The starting design was a 71-residue helical minibinder set against an OsmC-like protein from Gemmatimonadota. Every complex described here was modelled, so each binding outcome is a prediction and not a measurement.

Target: MKLTLLAEDRVRYELTTGPLTVEAPSADTEFSPFHMLGGSLASCTFTVLASWAGNAKLDFTDLVIEVSWTFAEQPHRVGAMTIDLRWPSLPANRREAARRAANLCTVHHTLEHLPTLTTVMQDGPATAPAAAPAPASGEAA

Starting binder: QTLRELYREFLRVVAAGSPEAIEQIDVLMKKVEDLFEREVPPDDKAAMNRIDDVYFEMLGTQIRLTEERNQ

Modelled complex:
């Protein structure tokens, strides 16, 4: 999955589809839950880096974030994820700070600290549009 | 304004818990980066680390507060 800065307030996800269509390279047209997971990590990482870079007065128009993953077994799952930062304009003495900033994103922390997952079977048909949240009984704490 | 004074002001902002805390922390983070730019030689890793430690504590707190506001 690839996240590209198109403007100061606009990014392109090259795996995301839906009401807002995002173009993907034809050779990699597969869209999967793992591309959404990688996209979430990339988007969160970008937001933290952009905030830091803005305050540090660093140009980040050439920043590219690539997220890749490998599978593990027993059970079959994502076993490792790698965040690759490509930032040619970044001064060499700010590279360590950029790495620290990238690791502050909450998606990063979430993946490092297993959330509790609960699946609830609901009665009755869904009454909301496809974008609406699940019925409230499944979301209540 | 020194790094220590900026950090004390950050702690006061967090303790006050006002609706404007996120924006107030953003102002402080900009001041910390201005201090870095003015006062840290490019090859002084210890000075860079001290300033970055303060900055990233502020940023981590700002991220948490932003996410709590958006719940």
């Amino acid at each position: 999955m690839k996240l590209t800065l198109l403007a100061e307030d606009r990014v392109r996800y090259e795996l995301t589809t839906g009401p807002l269509t995002v173009e993907a390279p034809s050779a990699d047209t597969e869209f999967s839950p793992f591309h959404m997971l990688g996209g979430s990590l990339a988007s969160c990482t970008f937001t933290v880096l952009a905030s830091w870079a803005g305050n540090a007065k660093l140009d980040f128009t050439d920043l590219v974030i690539e997220v890749s993953w490998t599978f593990a077994e027993q059970p079959h799952r994502v076993g490792a994820m790698t965040i690759d930062l490509r930032w040619p304009s970044l001064p060499a003495n700010r590279r360590e700070a950029a790495r620290r900033a990238a690791n502050l994103c909450t998606v990063h922390h979430t993946l490092e600290h297993l959330p509790t997952l609960t699946t609830v079977m609901q009665d009755g048909p869904a009454t909301a549009p496809a974008a609406a949240p699940a019925p409230a009984s499944g979301e209540a704490a | 304004q020194t790094l220590r004074e900026l950090y004390r002001e950050f702690l006061r902002v967090v303790a006050a818990g006002s609706p404007e805390a996120i924006e107030q922390i953003d102002v402080l983070m900009k001041k910390v980066e201005d201090l870095f730019e003015r006062e840290v030689p490019p090859d002084d890793k210890a000075a860079m680390n001290r300033i970055d430690d303060v900055y990233f504590e502020m940023l981590g707190t700002q991220i948490r507060l932003t996410e709590e506001r958006n719940q």

The binder met a largely helical target surface with its second and third helices. From helix 2, Lys30 hydrogen-bonded to target Asn55, Glu33 formed a salt bridge with target Arg94, and Asp34 and Glu37 paired with target Lys57. From helix 3, Asp52 and Asp53 paired with target Arg94 and Arg100, respectively. Binder Tyr55, Phe56, Leu59 and Ile63 covered a greasier stretch around target Val48, Trp52 and Leu104, and binder Glu67 reached target Thr106.

Each round mutated the best binder so far, the incumbent, and was compared with it.

## Round 1: position 13

The mutation p.Val13Ile enlarged a helix 1 residue that had no steady contact with the target. Predicted affinity was essentially unchanged, and the incumbent stayed. Isoleucine also remained clear of the target, so its extra carbon presumably had little to offer.

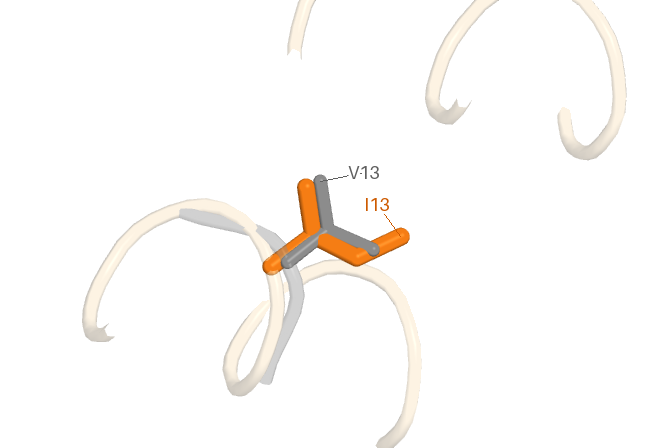
The site of p.Val13Ile, with the old side chain gray and the new one orange; target residues, blue in these close-ups, are too distant to appear. Dashes in these pictures mark polar contacts in a single prediction; only those that persist from model to model count as bonds in the text.

## Round 2: position 30

In helix 2, p.Lys30Arg replaced the lysine that leaned on target Asn55 and hydrogen-bonded to it. The modelled interaction held level, and lysine was retained. Arginine kept the contact without the hydrogen bond, suggesting that this bond mattered little.

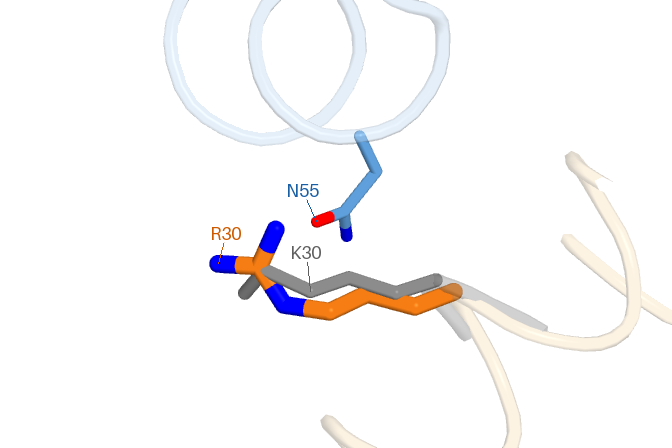
p.Lys30Arg beside target Asn55.

## Round 3: position 51

The mutation p.Ile51Tyr put an aromatic ring in helix 3, where isoleucine had made no lasting target contact. Predicted affinity rose, and this became the incumbent. Tyrosine made no such contact either, so the contacts do not explain the gain. It may have steadied the binder's own fold.

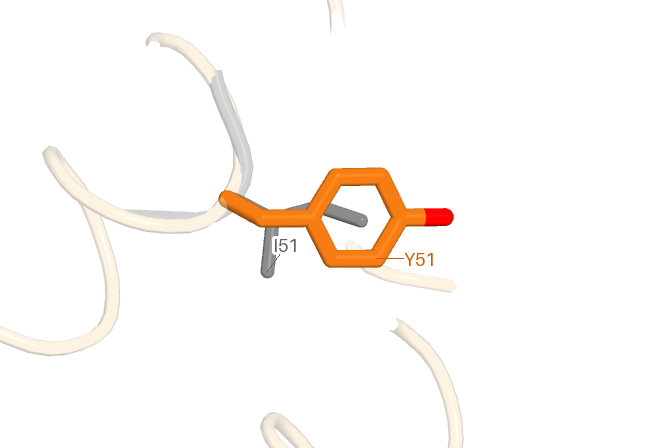
The site of p.Ile51Tyr, with no target residue near enough to draw.

## Round 4: position 55

Binder Tyr55, in helix 3, rested against target Trp52 and Asn55 and hydrogen-bonded to the latter; p.Tyr55Trp enlarged it. Predicted affinity fell sharply, and tyrosine stayed. The variant could not be placed reliably on the target. Tryptophan is bulkier and lacks the hydroxyl, so it probably suited this partly polar site poorly.

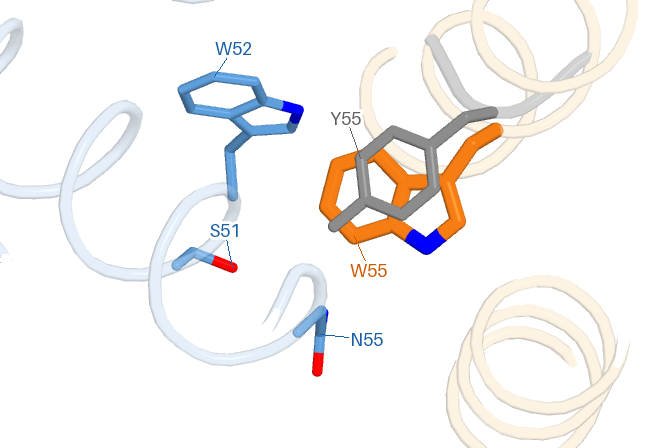
p.Tyr55Trp with target Ser51, Trp52 and Asn55.

## Round 5: positions 53 and 63

Here p.Asp53Trp removed the salt-bridge partner of target Arg100, while p.Ile63Glu charged a residue that touched target Val48. The variant was a much poorer predicted binder and was dropped. Its binding position was uncertain. Either losing an ion pair or bringing a carboxylate to a nonpolar surface could have been responsible.

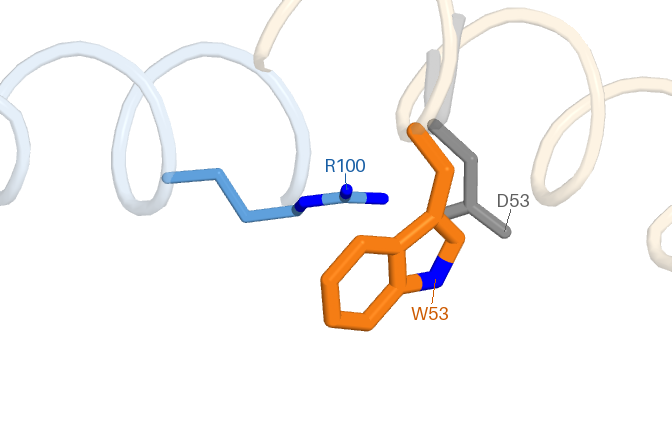
p.Asp53Trp near target Arg100, with the variant laid onto the earlier design's pose.

## Round 6: positions 37, 53, 56 and 59

This round combined p.Glu37Lys and p.Asp53Glu, at the partners of target Lys57 and Arg100, with p.Phe56Tyr and p.Leu59Met. Binder Phe56 had nestled among target Trp52, Ala97, Arg100, Ala101 and Leu104, and binder Leu59 had also touched that leucine.

The modelled interaction got far weaker, leaving the incumbent in place. No trustworthy arrangement emerged. Repulsion between the new lysine and target Lys57 was plausible, as was a hydroxyl unwelcome in a greasy site, but neither was isolated.

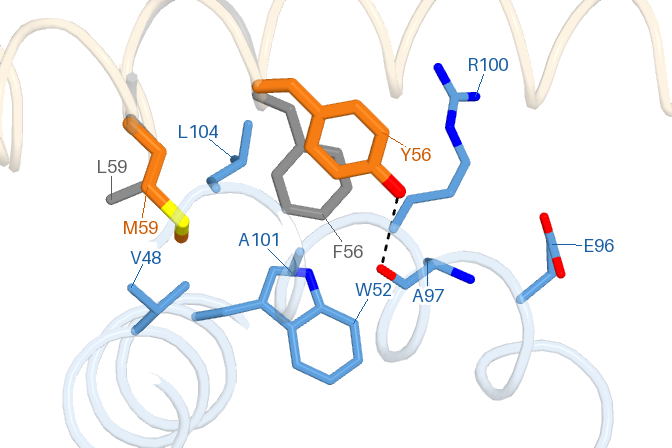
p.Phe56Tyr and p.Leu59Met among target residues including Val48, Trp52, Arg100 and Leu104.

## Round 7: positions 33, 34, 53 and 63

In helix 2, p.Glu33Asp shortened a residue lying against target Asn55 and Ala56, and p.Asp34Ser neutralized a partner of target Lys57. In helix 3, p.Asp53Pro and p.Ile63Thr altered the contacts with target Arg100 and Val48.

Predicted affinity decreased steeply, and none was kept. The model gave no dependable complex. Beyond the lost charges, proline may have distorted helix 3, since it cannot donate a backbone hydrogen bond.

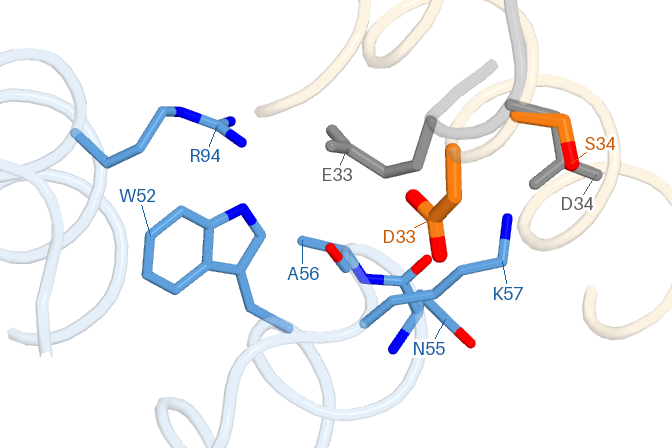
p.Glu33Asp and p.Asp34Ser near target Asn55, Ala56, Lys57 and Arg94, overlaid on the earlier design's pose.

## Round 8: positions 26, 36, 59 and 63

The mutations p.Asp26Glu and p.Phe36Tyr changed helix 2 residues that grazed target Asn55 and lay against target Arg94, respectively. With them came p.Leu59Phe and p.Ile63Met, at the contacts with target Leu104 and Val48. Predicted affinity stayed about even, so the incumbent remained.

Binder Glu26 gained a hydrogen bond to target Asn55, and Tyr36 stayed on target Arg94. Binder Phe59 met target Val48 and Ser51, while Met63 took over target Leu104. Elsewhere, binder Pro42 lost its backbone hydrogen bond to target Asn93. Gains and losses may have cancelled.

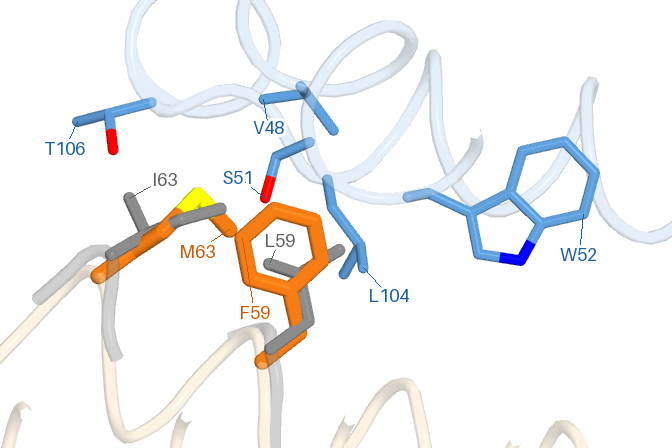
p.Leu59Phe and p.Ile63Met with target Val48, Ser51, Trp52, Leu104 and Thr106.

## Round 9: positions 55 and 56

Together, p.Tyr55Trp and p.Phe56His replaced the neighbouring rings that flanked target Trp52. This was a far poorer predicted binder, and both mutations were discarded. Its placement was unresolved. Tryptophan alone had done comparable harm in round 4, so little could be learned about the more polar histidine.

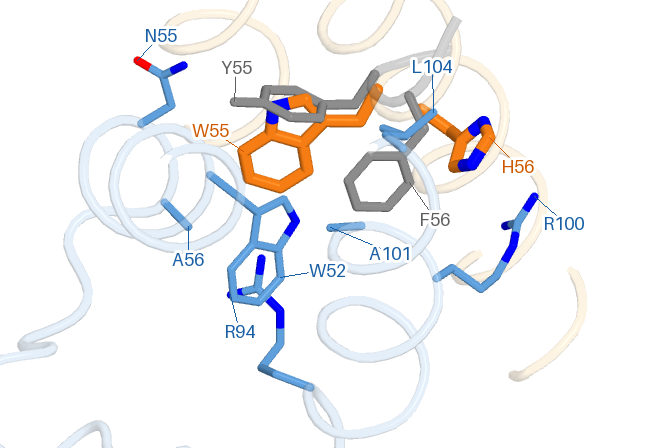
p.Tyr55Trp and p.Phe56His near target residues including Trp52, Asn55, Arg100 and Leu104.

## Round 10: position 59

This time p.Leu59Phe came alone, enlarging the residue that touched target Leu104. The modelled interaction was about as strong as before, and the incumbent stood. The ring spanned target Val48, Ser51 and Leu104, but binder Ile63 lost touch with that valine. Phenylalanine seemed to take over its neighbour's job with little net benefit.

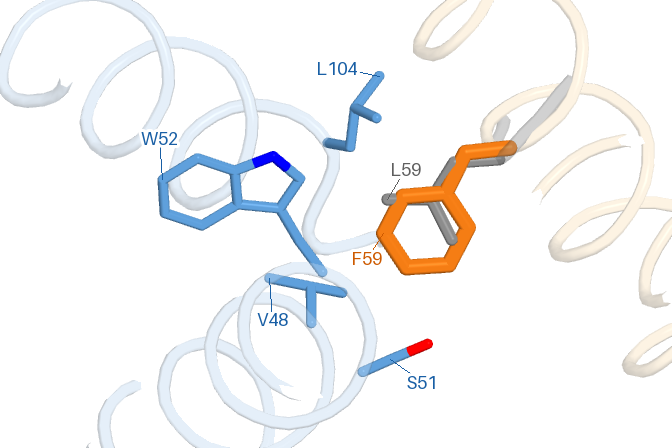
p.Leu59Phe with target Val48, Ser51, Trp52 and Leu104.

## Round 11: positions 36, 37, 56 and 67

The mutations p.Phe36Asp and p.Glu37Lys changed the residues facing target Arg94 and Lys57. Alongside them, p.Phe56Ile altered the side chain between target Trp52 and Leu104, and p.Glu67Pro removed a hydrogen-bond partner of target Thr106.

Predicted affinity fell a long way, and the set was rejected. No convincing docking remained. Charge reversal, lost nonpolar packing and a helical proline were all possible causes.

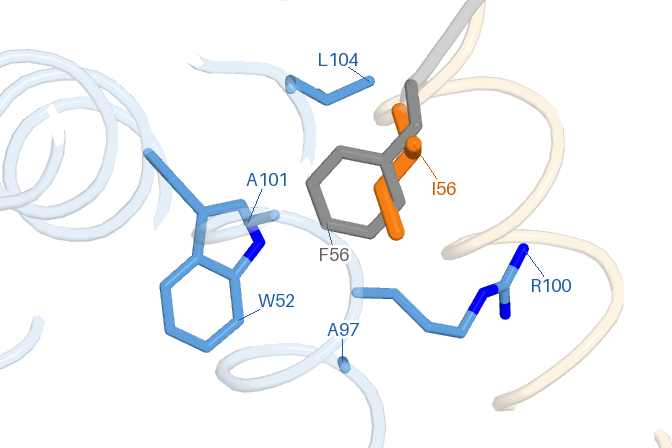
p.Phe56Ile among target Trp52, Ala97, Arg100, Ala101 and Leu104.

## Round 12: position 62

In helix 3, p.Gln62Tyr replaced a glutamine with no consistent target contact. Predicted affinity hardly moved, and glutamine stayed. The ring found no steady partner either, which likely explained the indifference.

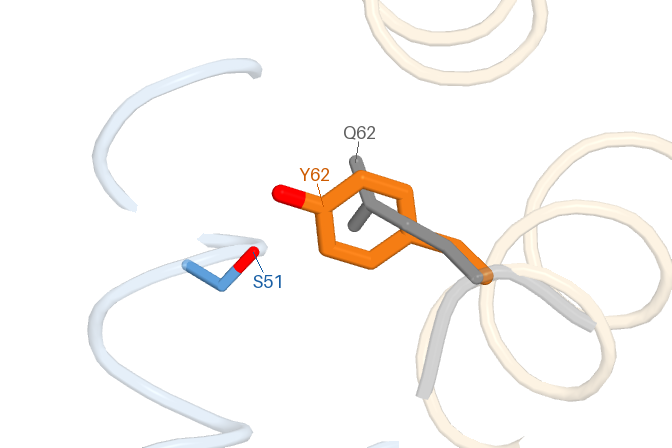
p.Gln62Tyr near target Ser51.

## Round 13: positions 29, 34, 53 and 63

Here p.Met29Leu changed a residue that only brushed target Asn55, and p.Ile63Leu reshaped the contact with target Val48. Meanwhile, p.Asp34Asn and p.Asp53Phe took away acids paired with target Lys57 and Arg100.

The modelled interaction became much weaker, and nothing was carried forward. The binder's position was poorly defined. The lost charges looked more suspect than the mild hydrophobic swaps, though they were not tested separately.

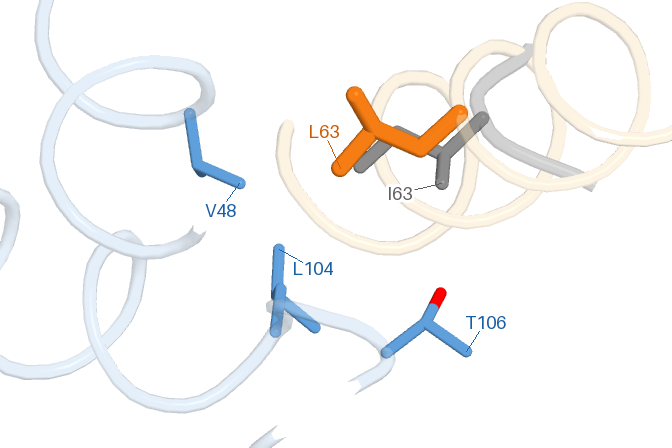
p.Ile63Leu with target Val48, Leu104 and Thr106.

## Round 14: positions 30, 55, 63 and 67

This variant joined p.Lys30Arg, at a residue now just skimming target Asn55, to p.Tyr55Leu, at the ring against target Trp52 and Asn55. It also carried p.Ile63Asp and p.Glu67Ile, at the contacts with target Val48 and Thr106.

Predicted affinity decreased greatly, so the incumbent held. The complex could not be modelled with confidence. Arginine had been harmless in round 2, pointing toward the helix 3 mutations, which removed hydrogen-bonding groups and put charge beside a nonpolar patch.

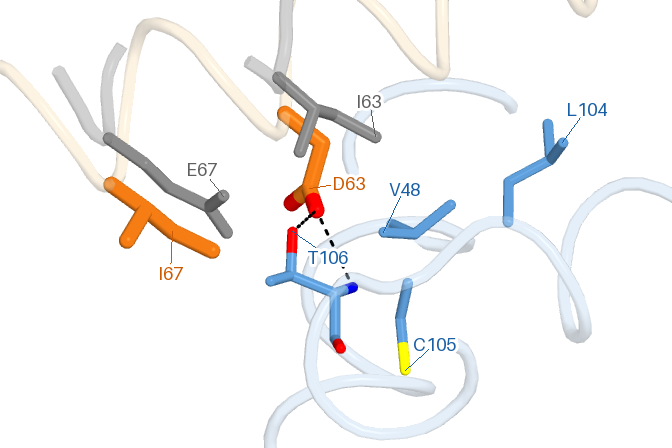
p.Ile63Asp and p.Glu67Ile with target Val48, Leu104, Cys105 and Thr106.

## Round 15: positions 33, 52, 53 and 56

The mutations p.Asp52Val and p.Asp53Arg replaced the acids paired with target Arg94 and Arg100. With them, p.Glu33Asp shortened the residue on target Asn55 and Ala56, and p.Phe56Leu shrank the one between target Trp52 and Leu104.

The result was a much poorer predicted binder and was set aside. No reliable binding mode appeared. Stripping acids from opposite the target's arginines, while adding a like charge, was a plausible cause.

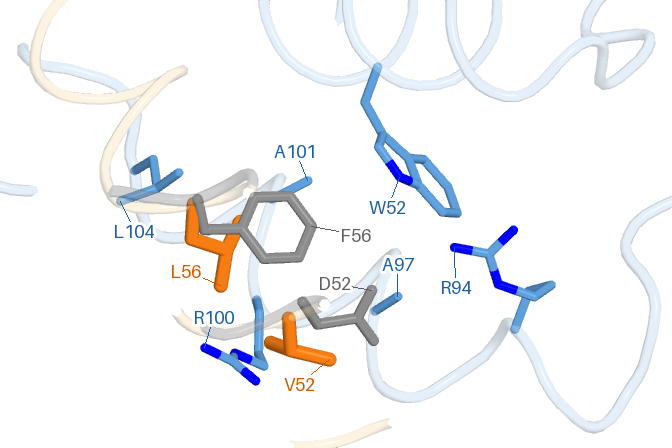
p.Phe56Leu and p.Asp52Val near target Trp52, Arg94, Arg100 and Leu104, superimposed on the earlier design's pose.

## Round 16: positions 33, 48, 52 and 63

Here p.Glu33Leu changed the contact with target Asn55 and Ala56, and p.Met48Tyr the one with target Asn93. Further along helix 3, p.Asp52Pro replaced a partner of target Arg94, and p.Ile63Val trimmed the residue on target Val48.

Predicted affinity fell heavily, and the incumbent survived. How the variant would sit was unclear. Lost acids or a proline-kinked helix might each have been enough.

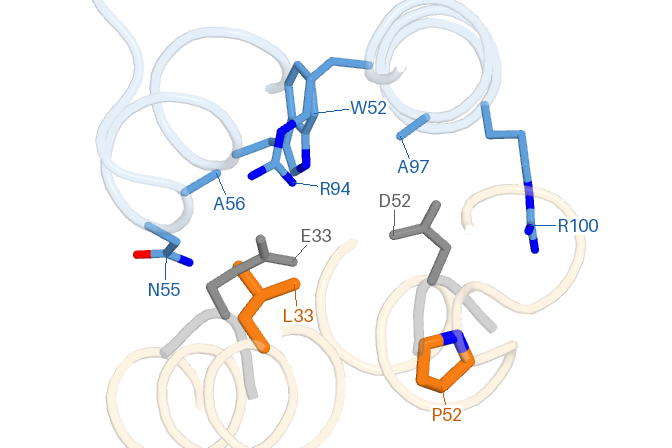
p.Glu33Leu and p.Asp52Pro near target residues including Trp52, Asn55, Ala56 and Arg94.

## Round 17: positions 36 and 59

The mutation p.Phe36Leu shrank the residue lying on target Arg94, while p.Leu59Phe again enlarged the one on target Leu104. The modelled interaction got stronger, and the pair entered the incumbent.

Binder Leu36 kept its contact, and Phe59 again covered target Val48, Ser51 and Leu104, with binder Ile63 losing the valine. Binder Glu33 gained a hydrogen bond to target Trp52. Because p.Leu59Phe alone had been neutral, leucine appeared to make the difference, at least in this pairing, perhaps by letting helix 2 settle more snugly.

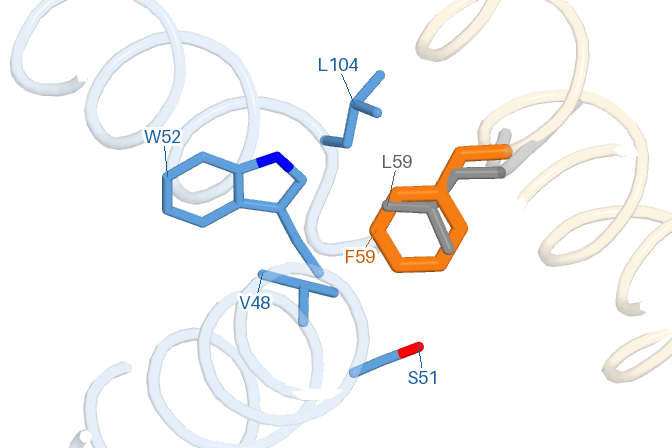
p.Leu59Phe among target Val48, Ser51, Trp52 and Leu104.

## Round 18: positions 8, 10, 56 and 61

The mutations p.Arg8Gln and p.Phe10Tyr in helix 1, and p.Thr61Glu in helix 3, changed residues without steady target contacts. They accompanied p.Phe56Met, at the ring set among target Trp52, Ala97, Arg100, Ala101 and Leu104. Predicted affinity increased, and all were kept.

Methionine gave up target Trp52 but held the other contacts, and binder Asn49 gained a hydrogen bond to target Arg100. The other new residues stayed off the interface. A flexible side chain may have fitted better, or a more negative binder may have suited this basic surface; no single mutation could be credited.

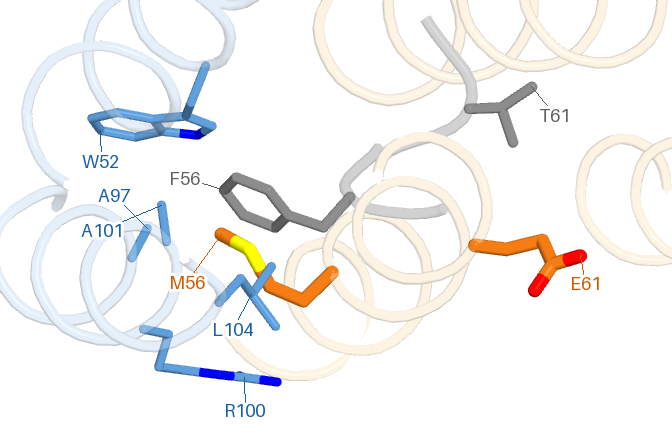
p.Phe56Met and p.Thr61Glu with target Trp52, Ala97, Arg100, Ala101 and Leu104.

## The resulting design

The best design overall came from round 18, carrying p.Arg8Gln, p.Phe10Tyr, p.Phe36Leu, p.Ile51Tyr, p.Phe56Met, p.Leu59Phe and p.Thr61Glu. It was a far better predicted binder than the start, with a confidently modelled interface.

Final binder: QTLRELYQEYLRVVAAGSPEAIEQIDVLMKKVEDLLEREVPPDDKAAMNRYDDVYMEMFGEQIRLTEERNQ

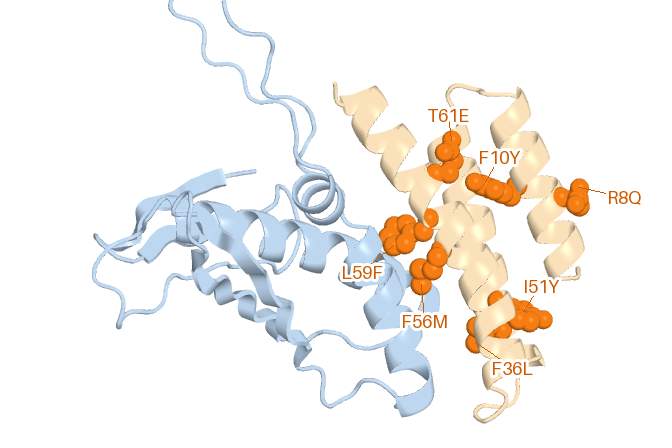
The whole final complex, with the target pale blue, the binder pale orange and side chains that differ from the start as orange spheres.

## What the target wants

The predictions favor a hydrophobic centre bordered by acids. At the centre, binder Tyr55 supplied both a ring for target Trp52 and a hydrogen bond to target Asn55. Nonpolar side chains suited binder positions 56 and 59, with methionine against target Ala97, Arg100, Ala101 and Leu104, and phenylalanine across target Val48, Ser51 and Leu104. At binder position 36, leucine against target Arg94 was preferred to phenylalanine when paired with Phe59. Tyrosine at binder position 51 helped without a steady target contact.

Around the border, the models favor keeping binder Glu33 and Asp52 for target Arg94, Asp34 and Glu37 for target Lys57, Asp53 for target Arg100, and Glu67 for target Thr106.

The clearest thing to avoid is tryptophan at binder position 55. The predictions also argue against removing or reversing the acids, charging binder position 63, and putting proline in helix 3, although those changes were only ever tried alongside others.